User: What surface does this antibody Fv cover on its target, a SPOR domain-containing protein from Leptolyngbyaceae?

Target: MVSQASTMSQPDSPSVPFPVLNGKSVKNCHIILPNDPKPTSAVWYGNRFYGFVRAYADLGAAHRAAERLMARGNAVILTQVRRGLVLWVFEPDAQLARTSRR

Starting Fv: VH: EVQLVQSGAEVKKPGESLRISCKGSGYSFTDDWISWVRQMPGKGLEWMGRIYPDSSTTNYSPSFQGHVTLSADKSISTAYLQWSSLKASDTAIYYCAREGGNPRYVLDSWGQGTLVTVSS VL: DIQMTQSPSSLSASVGDRVTITCRASQSILLFLNWYQQKPGKAPKLLIYAEDLLHSGVPSRFSGRLSGTDFTLTISSLQPEDFATYYCQQSRKSPVTFGQGTKVEIK

Predicted structure:
């Protein structure tokens, strides 16, 4: 059971602005996707795991990409980093990666 | 520099077994998936599957599930593609490729290809 | 499985021409679209990943874009070394799938 996964049903309004978040607003983590034991970089936000897509140095390009994806009904967020913005996508089938430390 | 070096061309008959190899260097071999891609004569690229050498976890394309076997020997940084019984329709060039980080399934380094010819 | 449809299947162009190749997915793939170049007798080579990111060493005349439902690869000024077959590939879901390819021939 994925105890930190959010529900898959999210009735987004296409014209609602997406969040641009600072690092304190999300929890960095690693997730395991189905049939992939290699941990994937992710953030936990709003009861959802968001998997890494790419970084943008150009802030305008990041905003346009996120707006376009959201207009098509995709659940994405942007996080602020030192060199620009990072785009993350909701991964409904993700599980938190287990640490083998301890 | 990342390199993937494949074994040489093979000429086989239907029903024979075959194993071809892909040796990785210039990176930590166990950190990245190795994909296998088929290209039939005059045709496009077909993803066959991939192996994660650290755990030997495999993902197969449904079109190749049960037809081929992927394996790896991480002690010699080598991945393998194997048939237990070749068919004439297996005549193709077979590439290995490294899935090199984020995002998933991006094949950033490719082997030179291995031509496999299966004919009576 | 996600089907990838490229157009055109082939084209002929002159050195200096602007070339555009289109790829469309049967399902949403977000920005998870990559482009490869394959020259005759050679292995494929990654050009672009994540829609529009140029792989290291790729000339800036190559660009990628998502417009509407169409992913496009553009070569702004075709060079003699750009004679090749180009493949799009979705990297959103397993099984990974490629477009059927677009052969670019020099007139």
């Amino acid at each position: 059971m994925v105890s930190q996964a959010s529900t898959m049903s999210q009735p987004d309004s296409p014209s609602v602005p997406f969040p641009v978040l600072n690092g304190k607003s999300v929890k960095n983590c690693h997730i395991i996707l189905p049939n992939d034991p290699k941990p994937t970089s992710a953030v936990w936000y709003g009861n959802r795991f968001y998997g890494f897509v790419r970084a943008y140095a150009d802030l305008g390009a990041a905003h346009r990409a996120a707006e376009r994806l959201m207009a098509r009904g995709n659940a994405v967020i942007l996080t602020q980093v030192r060199r620009g913005l990072v785009l993350w996508v909701f991964e409904p089938d993700a599980q938190l990666a287990r640490t083998s430390r301890r | 520099e990342v390199q993937l070096v494949q074994s040489g061309a093979e000429v086989k008959k239907p029903g024979e077994s075959l194993r071809i190899s892909c040796k990785g260097s210039g990176y930590s071999f166990t950190d990245d998936w190795i994909s296998w891609v088929r290209q039939m004569p005059g045709k496009g690229l077909e993803w066959m599957g991939r192996i994660y050498p650290d755990s030997s976890t495999t993902n197969y394309s449904p079109s190749f599930q049960g037809h081929v076997t992927l394996s790896a020997d991480k002690s010699i940084s080598t991945a393998y593609l194997q048939w237990s019984s070749l068919k004439a329709s297996d005549t193709a060039i077979y590439y290995c490729a490294r899935e090199g980080g984020n995002p998933r399934y991006v094949l950033d380094s490719w082997g030179q290809g291995t031509l496999v010819t299966v004919s009576s | 499985d996600i089907q990838m449809t490229q157009s055109p299947s082939s084209l002929s162009a002159s050195v200096g021409d602007r070339v555009t190749i289109t790829c469309r997915a049967s399902q949403s793939i977000l920005l998870f679209l990559n482009w490869y170049q394959q020259k005759p007798g050679k292995a494929p080579k990654l050009l672009i990943y994540a829609e529009d990111l140029l792989h290291s060493g790729v000339p800036s005349r190559f660009s990628g874009r998502l417009s509407g439902t169409d992913f496009t690869l553009t070569i702004s000024s075709l060079q003699p070394e750009d004679f090749a077959t180009y493949y799009c590939q979705q990297s959103r879901k397993s099984p990974v799938t490629f477009g059927q390819g677009t052969k670019v021939e020099i007139k």

Model: The heavy chain covers a loop carrying N35, D36, P37 and K38, and reaches the strand residue F52. The light chain continues along that strand over V53 and R54, and also meets L69 on a helix, V89 and E91. All structures and binding effects here come from computation, not measurement.

Binder residues carry H: or L: for the heavy or light chain, target residues have no prefix, and numbering is sequential along each chain. Each variant is compared with the reference, the best design so far.

User: What does H:Y105H do in CDR-H3?

Model: It is predicted to bind far more tightly and becomes the reference. The tyrosine has no stable target contact, whereas histidine hydrogen-bonds to D36, although H:R50 loses its salt bridge to that residue. The smaller ring probably places a donor where the carboxylate can reach it.

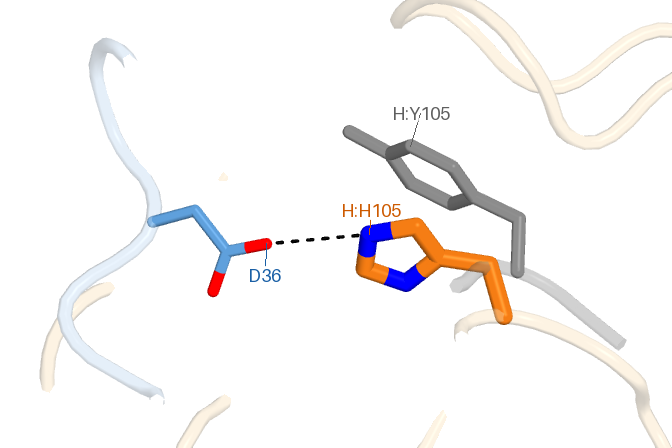
H:Y105H beside D36, with the old side chain gray, the new one orange and the target blue. In every panel, a dashed line is a polar contact in that particular model; the text counts only contacts that most of the models share.

User: And H:N102W, in the same loop?

Model: This variant ranks far worse. Tryptophan rests against F52 just as asparagine does, so its bulk brings no new partner, and the salt bridge between L:R92 and E91 disappears. The large ring may shift how the Fv sits.

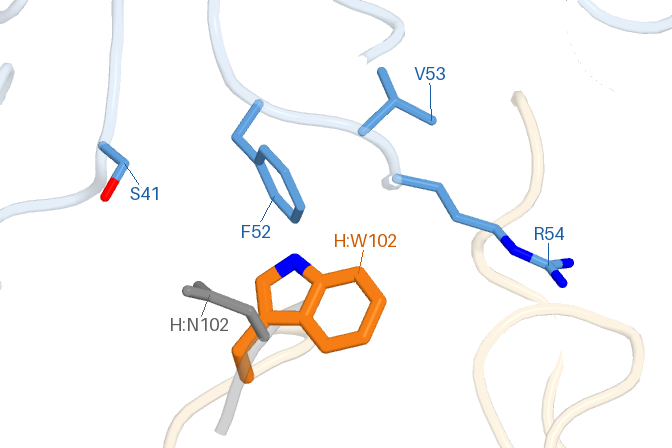
H:N102W with S41, F52, V53 and R54.

User: What about reversing a CDR-H1 charge with H:D31K?

Model: The ranking is essentially unchanged, and the reference keeps aspartate. Either residue only grazes K38, which suggests that charge here matters little in this pose.

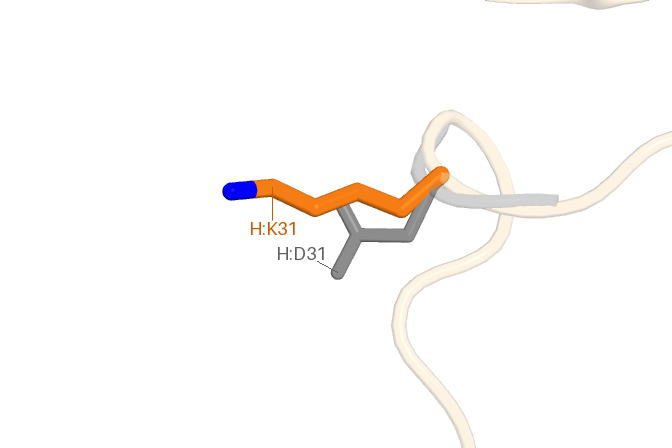
H:D31K, with no target residue near enough to draw.

User: How do H:Y52F, H:N59H and H:P103Y fare together?

Model: They are computed to be strongly unfavorable. In CDR-H2, phenylalanine still lies against P37 and K38, and histidine keeps the hydrogen bond to the N35 backbone. In CDR-H3, tyrosine presses on F52 and R54, where proline hardly reaches the strand. Two backbone hydrogen bonds to K38 appear, but H:N102 leaves F52 and H:H105 loses D36. A rearranged CDR-H3 may be the cost, though no single mutation can be blamed.

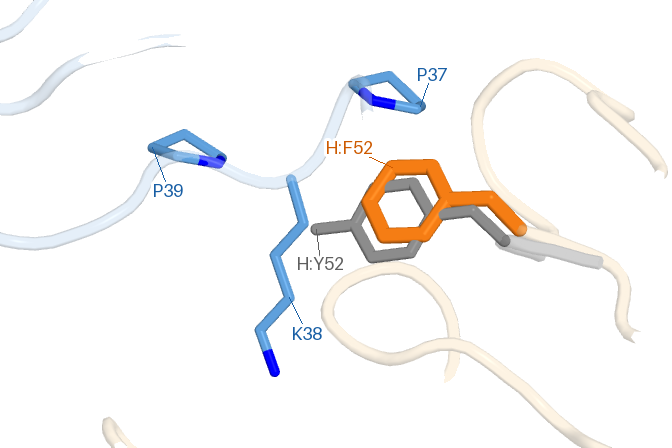
H:Y52F near P37, K38 and P39.

User: What happens in CDR-L1 with L:L31F?

Model: Predicted binding is much weaker. In the reference, leucine sits against V53 and R54. Phenylalanine keeps V53, gives up R54 and reaches A65, R68, L69 and L87. Touching more residues need not mean fitting better, and the rigid ring may crowd the space between strand and helix.

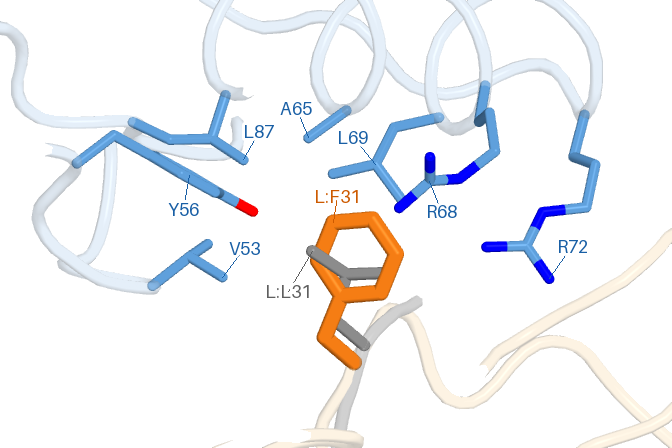
L:L31F among V53, A65, R68, L69 and L87.

User: And the combination of H:T57F, H:N102Y and L:R92K?

Model: It ranks worse. Phenylalanine adds N35 to threonine's contact with P37, tyrosine keeps F52 and hydrogen-bonds to S41, and L:L66 gains R68. In CDR-L3, however, the shorter lysine drops arginine's salt bridge to E91. That loss could outweigh the gains, but the three effects are not separated.

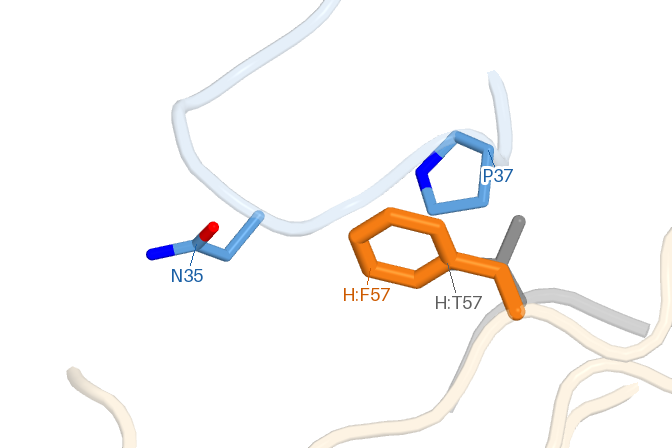
H:T57F beside N35 and P37.

User: What does H:N59L do alone?

Model: The mutation is computed to be unfavorable. Asparagine hydrogen-bonds to the N35 backbone, while leucine, similar in size but nonpolar, finds no lasting contact. The amide therefore seems useful beside this loop.

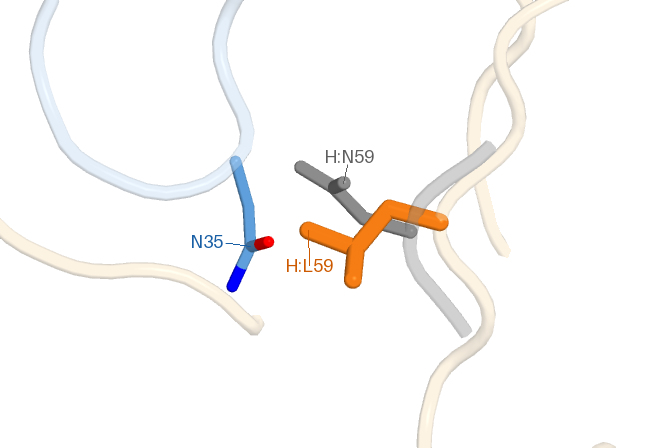
H:N59L next to N35.

User: How about L:L31I?

Model: It ranks far worse. Isoleucine retains V53 but loses R54, as phenylalanine does. Since isoleucine differs from leucine only in where it branches, this site appears to select for shape as well as hydrophobicity.

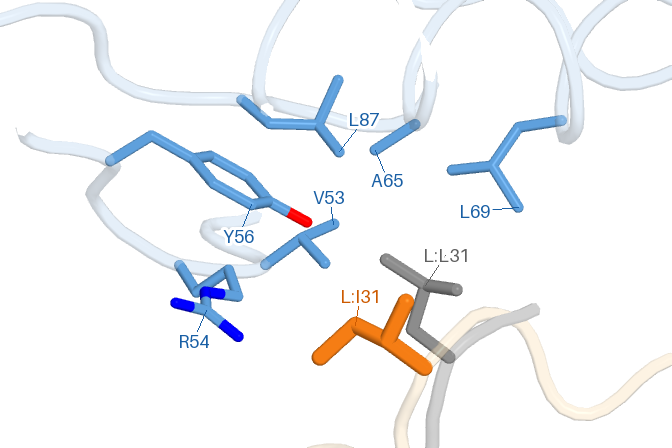
L:L31I with V53, R54, Y56, A65, L69 and L87.

User: What comes of H:D32Y, H:P103I and L:F32M together?

Model: The variant is predicted to bind far more weakly. In the reference, H:D32 forms a salt bridge with K38, H:P103 skims F52 and V53, and L:F32 leans on V53. The variant cannot be placed reliably on the target, so there are no new contacts to explain the result.

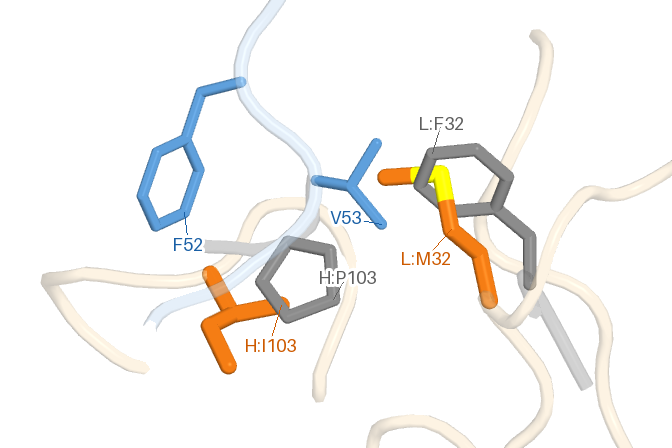
L:F32M and H:P103I near F52 and V53.

User: And H:R104G with L:L30V and L:R92K?

Model: This set is computed to be unfavorable. Glycine gives up arginine's contacts with L33, D36 and T40. Valine keeps L69 but trades N74 and V89 for R68, and lysine again misses E91. Elsewhere, contacts with the helix appear and H:P103 replaces L:F32 against V53. These gains apparently fail to compensate for three shortened side chains.

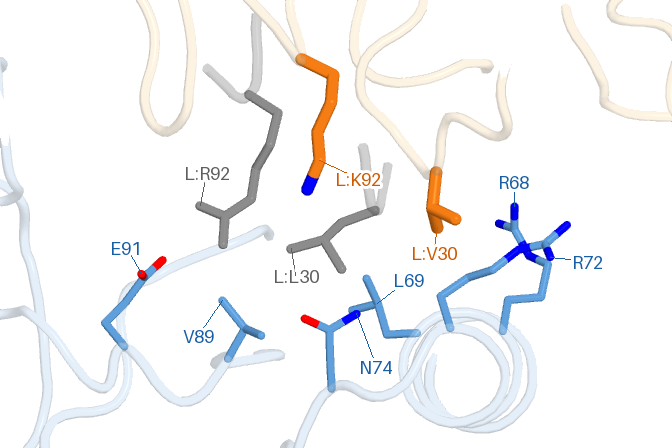
L:L30V and L:R92K with R68, L69, N74, V89 and E91.

User: What does H:T57R do in CDR-H2?

Model: It is predicted to bind more weakly. Arginine keeps the P37 contact and adds a hydrogen bond to N35, so the contacts do not explain the decline. Restraining a long, charged side chain may cost more than that bond returns.

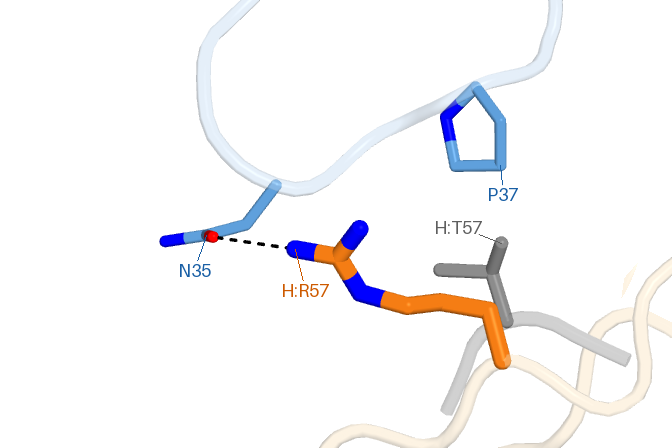
H:T57R beside N35 and P37.

User: What about H:R104T?

Model: It ranks about level with the reference, so arginine stays. Threonine merely brushes V53, giving up packing against L33 and T40, a hydrogen bond to T40 and a salt bridge to D36. H:N102 also leaves F52. Arginine's interactions seem to yield little net benefit, perhaps because shedding water offsets them.

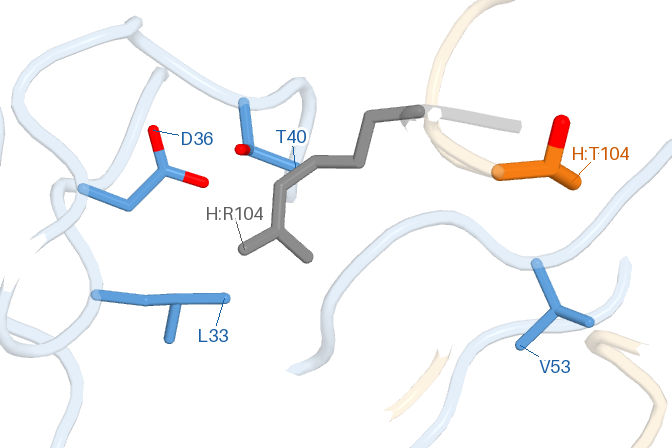
H:R104T with L33, D36, T40 and V53.

User: How do H:T57V, H:N102E and L:L53I fare together?

Model: They are computed to be favorable, and all three enter the reference. Valine keeps the contact with P37, and isoleucine the one with R54. Glutamate stays against F52 and adds hydrogen bonds to the side chain and backbone of S41, while H:E99 gains a backbone hydrogen bond to K38. A carboxylate is a good acceptor for the donors on S41, but this variant does not isolate its contribution.

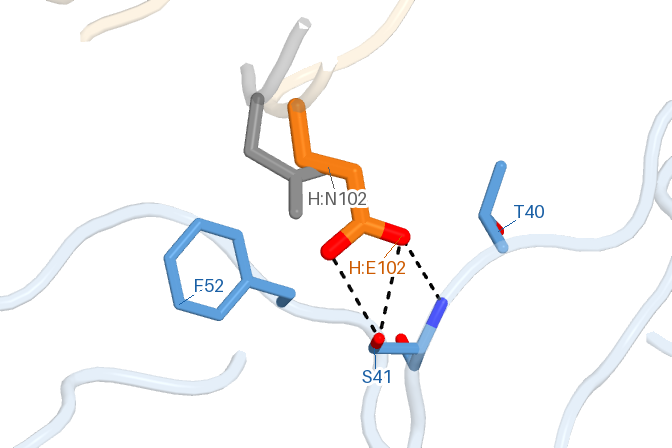
H:N102E near T40, S41 and F52.

User: And H:S55D in CDR-H2?

Model: This variant ranks better and becomes the reference. Serine scarcely meets P37, whereas aspartate forms a salt bridge with R101 in the target's C-terminal tail. H:D31 now pairs with R102, and H:W33 contacts R101 and the R102 backbone. In exchange, H:D32 loses its salt bridge to K38 and H:W33 leaves D36. The added negative charge plausibly draws the basic tail onto the heavy chain.

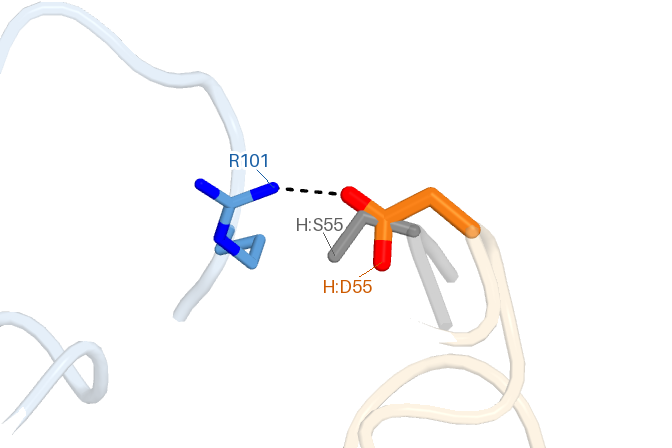
H:S55D beside R101, with the old binder laid onto the new pose.

User: What happens with H:E102L?

Model: Binding is predicted to weaken. Leucine cannot replace glutamate's hydrogen bond to S41, and it loses F52 too. The tail contacts also shuffle, breaking the pairing of H:D31 with R102. This supports a role for glutamate itself.

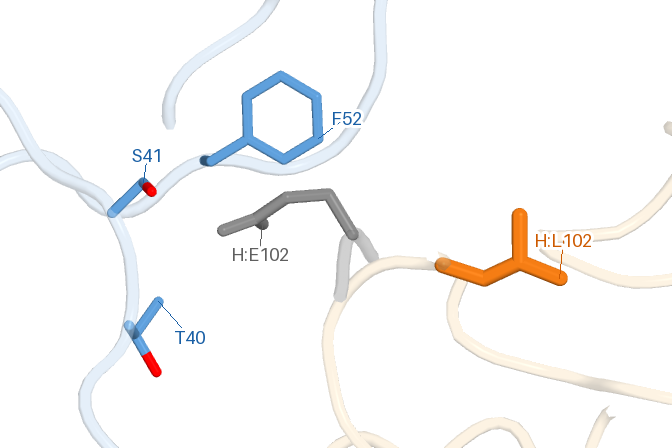
H:E102L near T40, S41 and F52.

User: What about H:D55V with L:E51V and L:D52E?

Model: Together they rank far worse. H:V55 touches P37 in place of R101, and other tail contacts give way to the earlier ones with D36 and K38. In CDR-L2, L:V51 loses only glancing contacts with R54 and R68, and L:E52 preserves the salt bridge to R54. Release of the tail is a plausible cause, though the light-chain mutations may contribute.

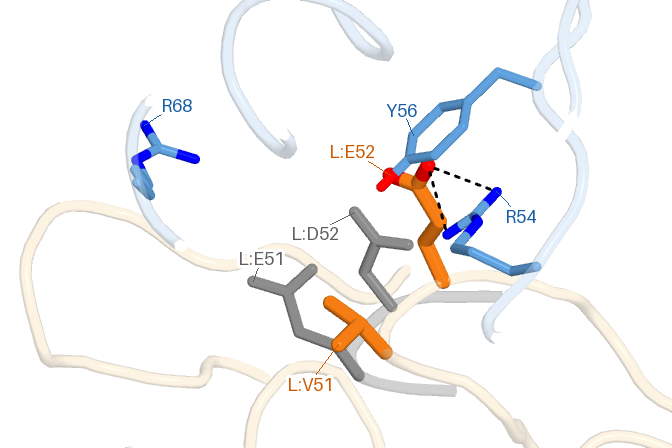
L:D52E and L:E51V with R54, Y56 and R68.

User: And H:W33Q in CDR-H1?

Model: It is computed to be highly unfavorable. Tryptophan lies against P37, K38 and R101 and hydrogen-bonds to the R102 backbone. Glutamine keeps K38 and bonds to D36, but neighboring residues lose tail contacts and H:R50 loses its salt bridge to D36. The broad indole seems to hold loop and tail together in a way that new polar bonds to the loop cannot replace.

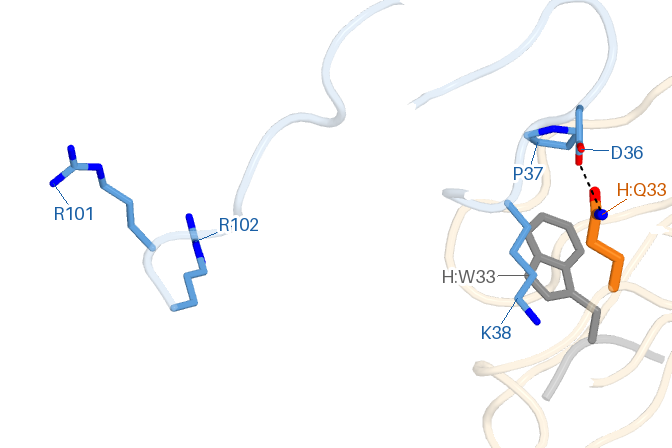
H:W33Q among D36, P37, K38, R101 and R102.

User: Which design ranks best overall, and what does this target want from a binder?

Model: The best carries H:S55D, H:T57V, H:N102E, H:Y105H and L:L53I. It is predicted to bind far more tightly than the starting Fv, with a confidently modelled interface.

Its sequence: VH: EVQLVQSGAEVKKPGESLRISCKGSGYSFTDDWISWVRQMPGKGLEWMGRIYPDDSVTNYSPSFQGHVTLSADKSISTAYLQWSSLKASDTAIYYCAREGGEPRHVLDSWGQGTLVTVSS VL: DIQMTQSPSSLSASVGDRVTITCRASQSILLFLNWYQQKPGKAPKLLIYAEDILHSGVPSRFSGRLSGTDFTLTISSLQPEDFATYYCQQSRKSPVTFGQGTKVEIK

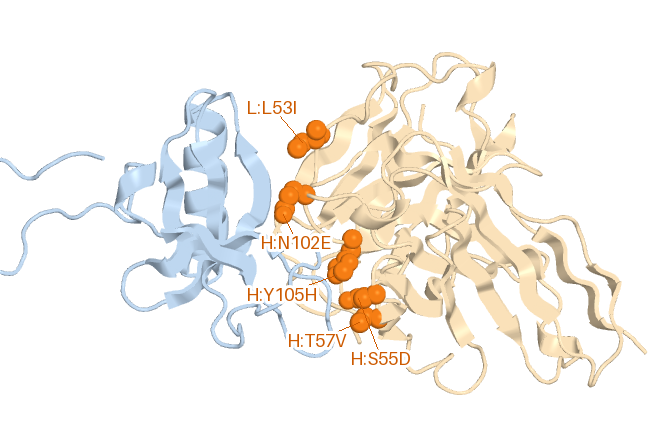
The whole final complex, with the target pale blue, the binder pale orange and side chains that differ from the start as orange spheres.

On the heavy chain, the predictions favor well-placed polar partners: histidine at H:105 for D36, glutamate at H:102 for S41, and aspartate at H:55 for R101, with tryptophan at H:33 spanning loop and tail. On the light chain, they favor leucine at L:31 against V53. The best design also retains the salt bridges from L:D52 to R54 and from L:R92 to E91, though neither position is tested alone.

The predictions disfavor phenylalanine or isoleucine at L:31, tryptophan or leucine at H:102, arginine at H:57, leucine at H:59 and glutamine at H:33. H:31 and H:104 each tolerate a substitution, at least before the tail is engaged. Across this surface, they favor matching shape and polarity over simply adding contacts.